# A Minibinder Against Bacterial Corrinoid Adenosyltransferase

Let's begin with the surface our binder covers. On this bacterial corrinoid adenosyltransferase, an arginine-rich helix runs into a proline-containing turn and then another helix, with aromatic loop residues off to one side. Across it lies a 70-residue minibinder made of two helices.

Here is the target: MTSPGAGSPSTASSGCDTFWHGSAPTWLPVRARVRLRPPRGAGRESRRANESSVTRIYTRTGDSGETGLFGGARVSKDHPRVRAYGSVDELNAVLGLARAAGPSQEIDAILERLQHQLFDLGAELATPDAADRAGGHIARATPERVAALERDIDRFQDRLPPLRQFVLPGGTPAASALHHARTVARRAERAIVRLASSEPVNPELLKYVNRLSDLLFVLARAANHAAGRAEPTWTPSA

And here is the starting binder: GLEEMIKELEEEIANQKELVELREAALKFAEANPGKVKKKDADSYREILKELKADYQFELEELEELKAMQ

Backbone model:
């Protein structure tokens, strides 16, 4: 149930905007708000698309309610590892939808790199004991990939005005899809951490998924800003 | 309006609480299994958990602020 806005409030600066300036908490996680403050001296790092073998989109052995892990083990589809990499696969598909919604070329290029990296994360999650010899061919999440996410967050934050109001999900089609992708990323993080409560998981993979939701929020803001649109915001009734 | 915002923030807080609890469980697993999870990696889990707890506490404060406006 949505509360309708009263009348037609202007998106121009109105008295309502100043109501929250003294202390303006948002629904955003503290980390997202802290990272939205512009740091100076952002580094320049090369970005490299990972190239991986194409994985089949389907497997016929899954019809029995079981599925294969990399390394040949057979497990239930409810196994936490299957749920973890399945949630990453879903997130990757949602990024594909965000790309189809027509973001800027710069944002699209970032989303494409993220999709390649999510494919790598999925393969890592599907490989038990990926640090061992059996997992030696799997591209693993690294501190450098996490740092690249953080640099992208900071770079896009430097272009955006500070948040002064609660942000509602929405705006352009691309921004709406990116807000949706953020919620899917947060669900994927919970599934991966649930796996980590019973099996070892690479801490850099855990950091990656946590930072990814922050990046998706910032990219959603950037998509609205590049289109010249005010972000949907909520202002309390005076 | 405000009641809907409070409800949405309560859902976000419940999701964040679950994440904190899951990360606590992951840290307990890592500490209980030093042969499977290196100390360096368990320390990384602990660092991330501290960040998430701070986020959770901030969201609780946000909710209290919103409810005070009712």
């Amino acid at each position: 149930m949505t509360s309708p806005g009263a009348g037609s409030p202007s998106t121009a600066s109105s008295g309502c905007d100043t109501f929250w300036h003294g202390s303006a908490p948002t629904w955003l996680p503290v980390r997202a708000r802290v990272r939205l403050r512009p740091p100076r001296g952002a580094g320049r790092e090369s970005r490299r698309a990972n190239e991986s073998s194409v994985t089949r989109i389907y497997t016929r052995t899954g019809d029995s309610g079981e599925t294969g892990l990399f390394g040949g083990a057979r497990v239930s589809k409810d196994h936490p590892r299957v749920r973890a990499y399945g949630s990453v696969d879903e997130l990757n598909a949602v990024l594909g939808l965000a790309r189809a919604a027509g973001p800027s070329q710069e944002i699209d290029a970032i989303l494409e790199r993220l999709q390649h990296q999510l494919f790598d994360l999925g393969a890592e999650l599907a490989t038990p004991d990926a640090a061992d010899r059996a997992g030696g061919h799997i591209a693993r999440a690294t501190p450098e990939r996490v740092a690249a996410l953080e640099r992208d967050i900071d770079r896009f934050q430097d272009r955006l005005p500070p948040l002064r109001q609660f942000v509602l999900p929405g705006g352009t089609p691309a921004a709406s899809a990116l807000h949706h992708a953020r919620t899917v990323a947060r669900r994927a993080e919970r599934a991966i951490v649930r796996l980590a409560s019973s099996e070892p998981v690479n801490p850099e993979l855990l950091k990656y998924v946590n930072r990814l939701s922050d990046l998706l929020f910032v990219l959603a803001r950037a998509a609205n800003h590049a289109a010249g649109r005010a972000e949907p915001t909520w202002t309390p009734s005076a | 309006g405000l009641e809907e915002m409070i409800k949405e923030l309560e859902e976000e807080i419940a999701n964040q609480k679950e994440l904190v609890e899951l990360r606590e469980a992951a840290l307990k697993f890592a500490e209980a299994n030093p042969g499977k999870v290196k100390k360096k990696d368990a320390d990384s889990y602990r660092e991330i958990l501290k960040e998430l707890k701070a986020d959770y506490q901030f969201e609780l404060e946000e909710l209290e602020e919103l409810k005070a406006m009712q």

Every structure and outcome here is computed, with nothing measured at the bench. Each candidate makes one replacement in the running best and is compared with it.

## The second helix and the center of the interface

We start with E65T. Swapped into the running best, it does not alter predicted binding. Neither glutamate nor threonine keeps a steady hold on the target from this spot, late in the second helix. The binder shifts and its Asp55 loses a salt bridge to target Arg31, apparently at little cost.

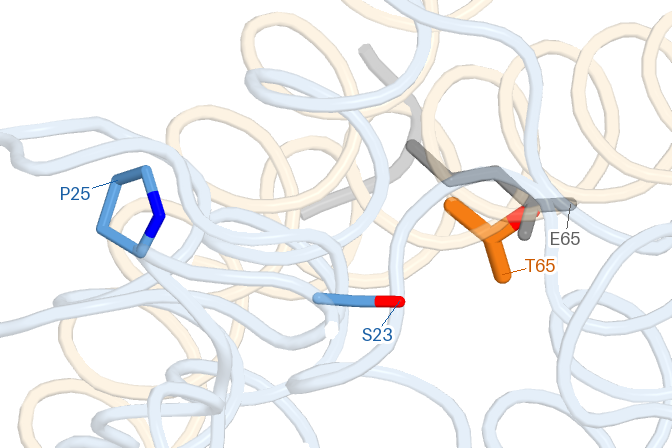
E65T near target Ser23 and Pro25, with the old side chain gray, the new one orange and target residues blue. These views use one predicted model apiece and draw its polar contacts as dashes; the discussion ignores those that don't recur across predictions.

If we make A26W instead, the binder is expected to bind far less strongly. Its Ala26, on the first helix, rests against target Ala196. With tryptophan there is no reliable modelled complex, plausibly because the rings cannot fit where a methyl group sat.

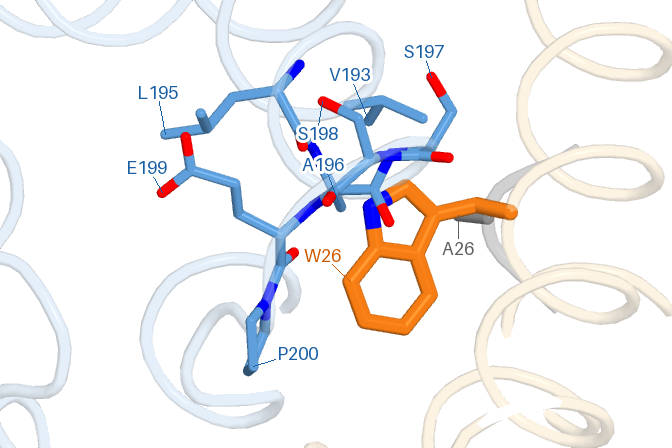
A26W overlaid on the earlier pose, beside target Val193 and Leu195 through Pro200.

Next comes S44E, probably indistinguishable from the running best in predicted binding. On the second helix, glutamate preserves serine's contact with target Pro203 and adds a salt bridge to Lys207. It also approaches the target's negative Glu204, so attraction and repulsion may cancel.

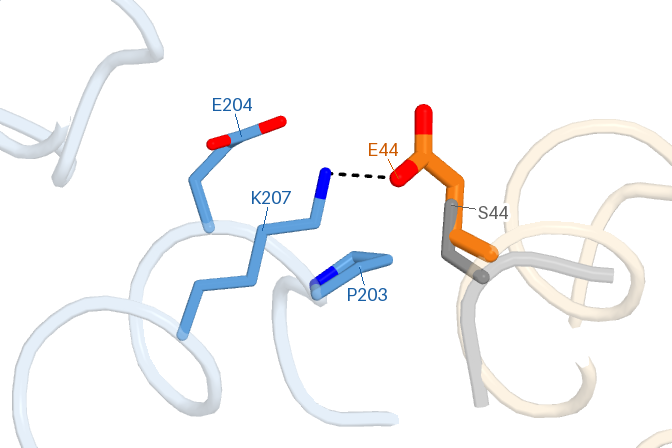
S44E with target Pro203, Glu204 and Lys207.

Carrying A26Y, the binder is severely impaired in predicted binding. Alanine's fit against target Ala196 gives way to a complex that cannot be placed with confidence. Again, an aromatic ring probably crowds this spot.

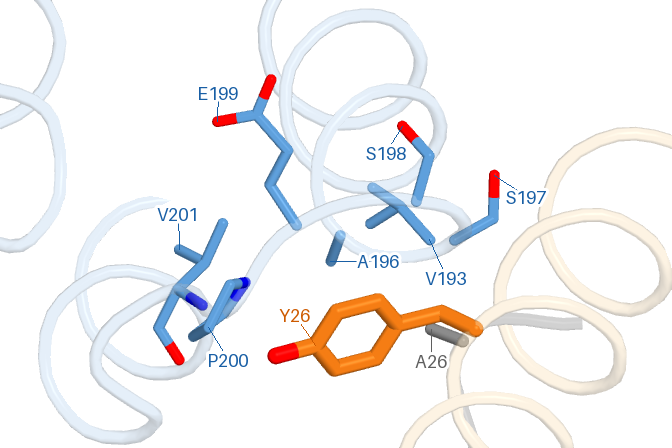
A26Y overlaid on the earlier pose, near target Val193 and Ala196 through Val201.

## The rim of the interface

Once E59M is made, the binder is expected to grip about as tightly as the running best does. Neither side chain at this second-helix position engages the target consistently. The pose moves and binder Phe58 leaves target Val30, which suggests that contact is dispensable.

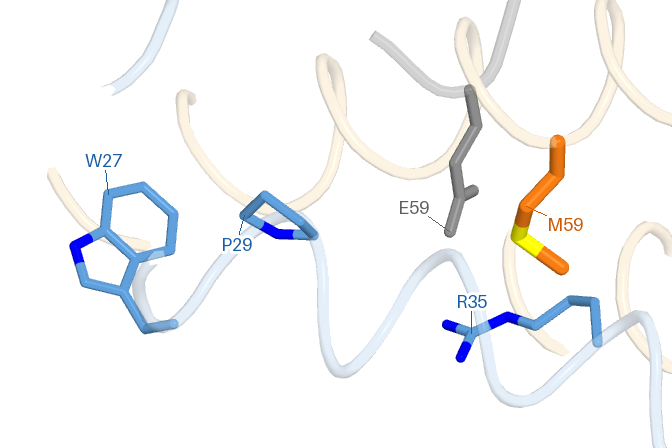
E59M with target Trp27, Pro29 and Arg35.

Introducing G1L leaves computed binding where it was. Glycine at the binder's tip only grazes target Trp234, and leucine finds no lasting partner in the shifted pose. A greasy side chain generally needs something to bury itself against.

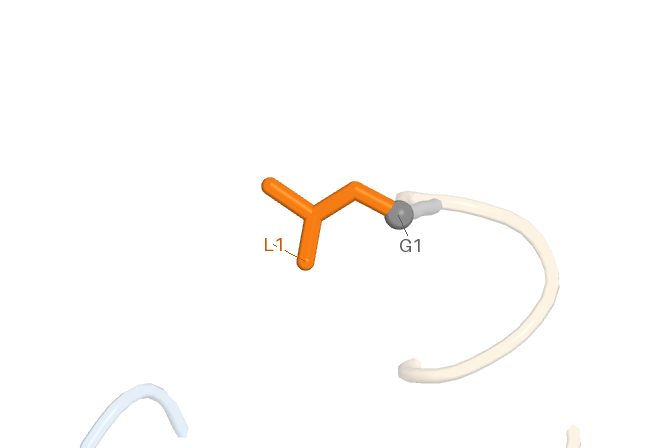
G1L, with the old binder overlaid on the new pose and no target residue near enough to draw.

If we make E4T, the binder is predicted to bind just as strongly. This early first-helix position has no stable target contact before or after. The binder resettles, bringing its Glu62 against target Phe166, without evident benefit.

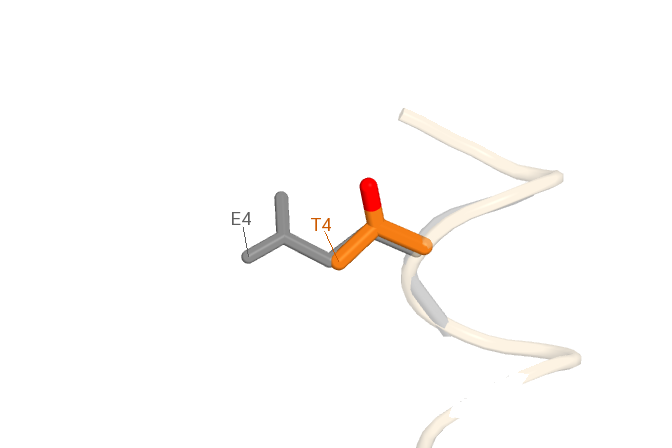
E4T, with the old binder overlaid on the new pose and no target residue within drawing range.

Now consider L2F, probably level with the running best in modelled affinity. Binder Leu2 lies against target Trp234, and phenylalanine reaches Pro236 as well. As the pose adjusts, binder Leu66 also meets Trp234. Extra contact, you see, need not mean a better design, and we keep leucine.

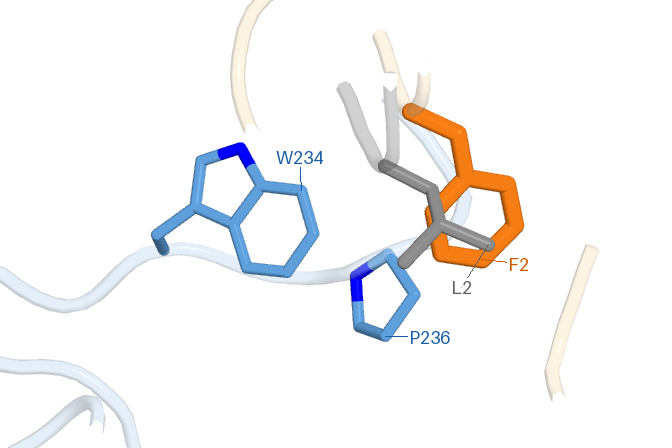
L2F beside target Trp234 and Pro236.

## Around the target's turn

With Y45W, the binder is greatly weakened in predicted binding. From the second helix, its Tyr45 nestles against target Pro203 and Leu206 and hydrogen-bonds to the backbone of Val201. Tryptophan yields no dependable pose. It is bulkier and lacks the hydroxyl, and either difference could be responsible.

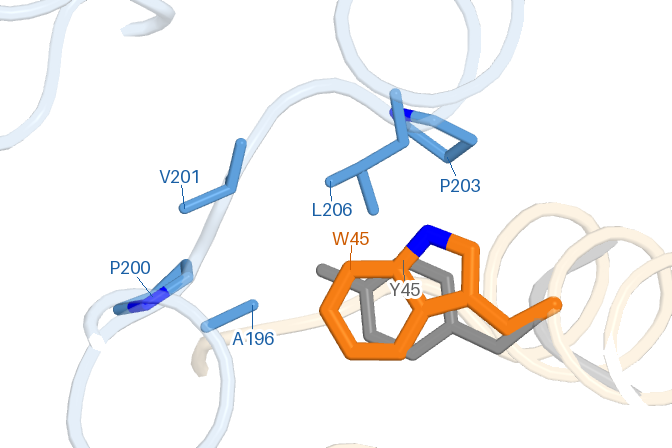
Y45W overlaid on the earlier pose, among target Ala196, Pro200, Val201, Pro203 and Leu206.

Once A26T is made, the modelled grip is far looser than that of the running best. Where alanine met target Ala196, threonine gives no trustworthy arrangement. Even a modest branched side chain seems to be too much.

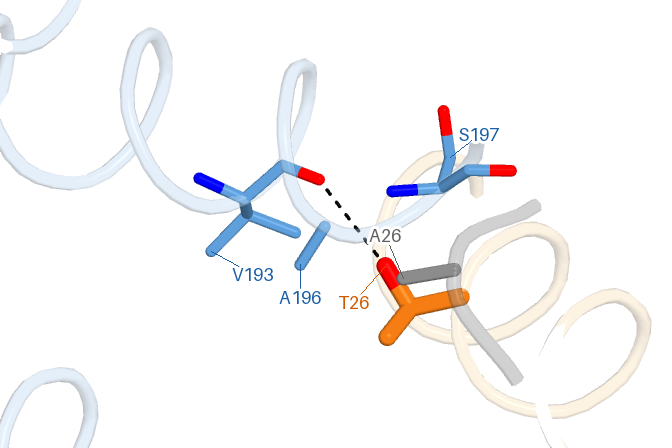
A26T with target Val193, Ala196 and Ser197.

Swapped into the running best, V37T impairs predicted binding. Val37, in the binder's connecting loop, leans on target Pro200; with threonine that contact fades and the pose moves. The two side chains have similar shapes, so trading a methyl for a hydroxyl probably spoils a nonpolar match with the proline ring.

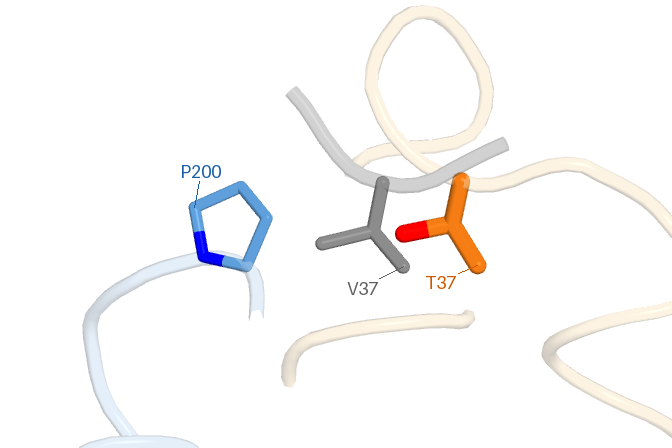
V37T beside target Pro200.

## Along the arginine-rich helix

If we make N15Q, the binder is predicted to bind more strongly. On the first helix, both asparagine and glutamine lie against target Arg190, while binder Asp55 loses its salt bridge to target Arg31. Those contacts don't explain the gain, though a longer side chain might position its amide better. This candidate becomes the running best, and Gln15 carries forward.

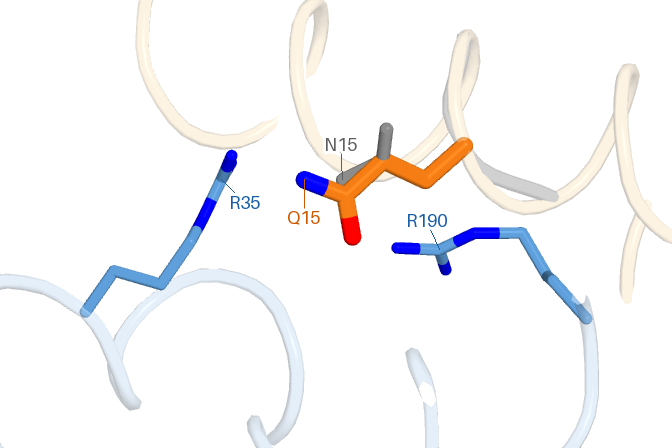
N15Q near target Arg35 and Arg190, with the old binder overlaid on the new pose.

Now take F29S, predicted to be far looser than the running best. Binder Phe29, late in the first helix, covers target Ser197, Ser198, Glu199 and Pro200. With serine, the binder's placement becomes uncertain, presumably because so small a side chain cannot replace the ring's broad face.

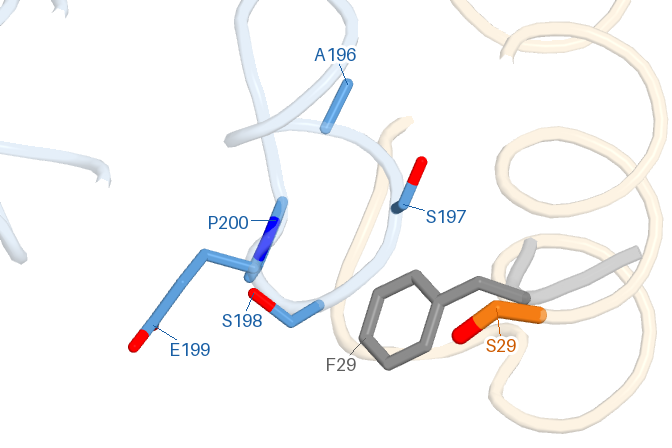
F29S overlaid on the earlier pose, beside target Ala196 through Pro200.

Carrying A26S, the binder is much poorer in computed binding. Serine still touches target Ala196 and adds Ser197, but the binder shifts, and its Arg23 gains contact with target Leu206 while losing a salt bridge to Glu189. As with the larger replacements here, the likely trouble is tight space, perhaps compounded by burying a hydroxyl.

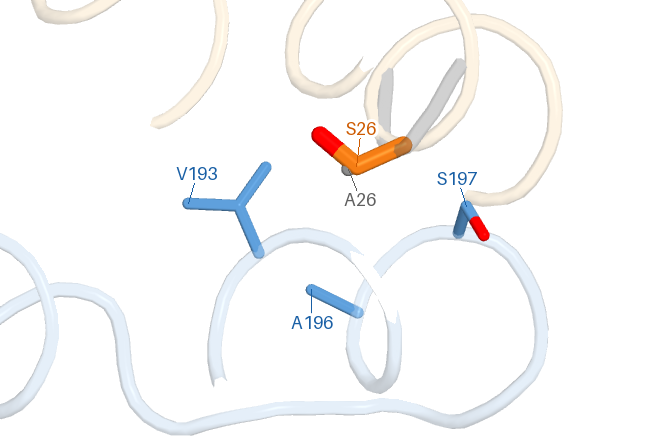
A26S near target Val193, Ala196 and Ser197, with the old binder overlaid on the new pose.

Once R23Q is made, the binder is expected to grip far more tightly than the running best does. Glutamine keeps this first-helix position against target Val193 but gives up the salt bridge to Glu189. The pose changes, and binder Ile48 gains contact with target Pro203 and Leu206. A shorter, neutral side chain may let the helices settle better on this arginine-rich surface. We keep it.

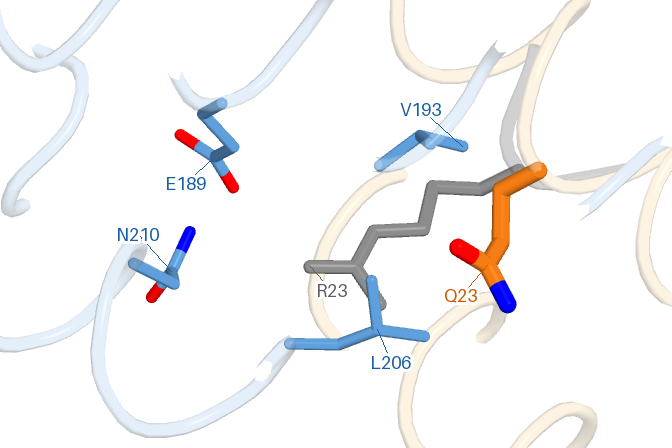
R23Q with target Glu189, Val193, Leu206 and Asn210.

## The whole interface

The best design overall carries N15Q/R23Q, and it is predicted to bind far better than the start, with a confidently modelled interface.

Here is its sequence: GLEEMIKELEEEIAQQKELVELQEAALKFAEANPGKVKKKDADSYREILKELKADYQFELEELEELKAMQ

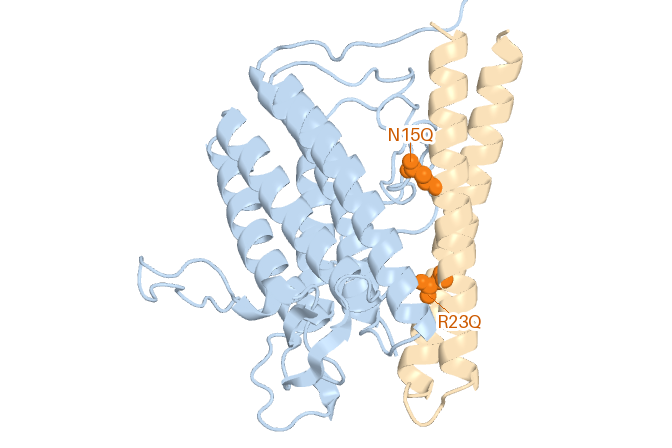
The final complex, with the target pale blue, the binder pale orange and the N15Q/R23Q side chains as orange spheres.

So what does this target want? Along its arginine-rich helix, the predictions favor acidic partners: binder Glu12 pairs with target Arg182 and Arg186, and binder Glu18 with Arg190 and Arg194. They favor glutamine at binder position 15, which hydrogen-bonds to target Arg190 in the final model, and at position 23. Binder Leu19 and Leu22 cover target Val193, while binder Leu2, Met5, Leu9, Leu66 and Met69 meet the aromatic loops. The case for those acidic and hydrophobic residues rests on modelled contacts alone.

Around the turn, the predictions favor a binder with tiny Ala26, broad aromatic Phe29, nonpolar Val37 and hydrogen-bonding Tyr45. The replacements tried at the rim make little difference. What the predictions warn against is enlarging position 26, stripping the ring from 29, making 37 polar or putting tryptophan at 45.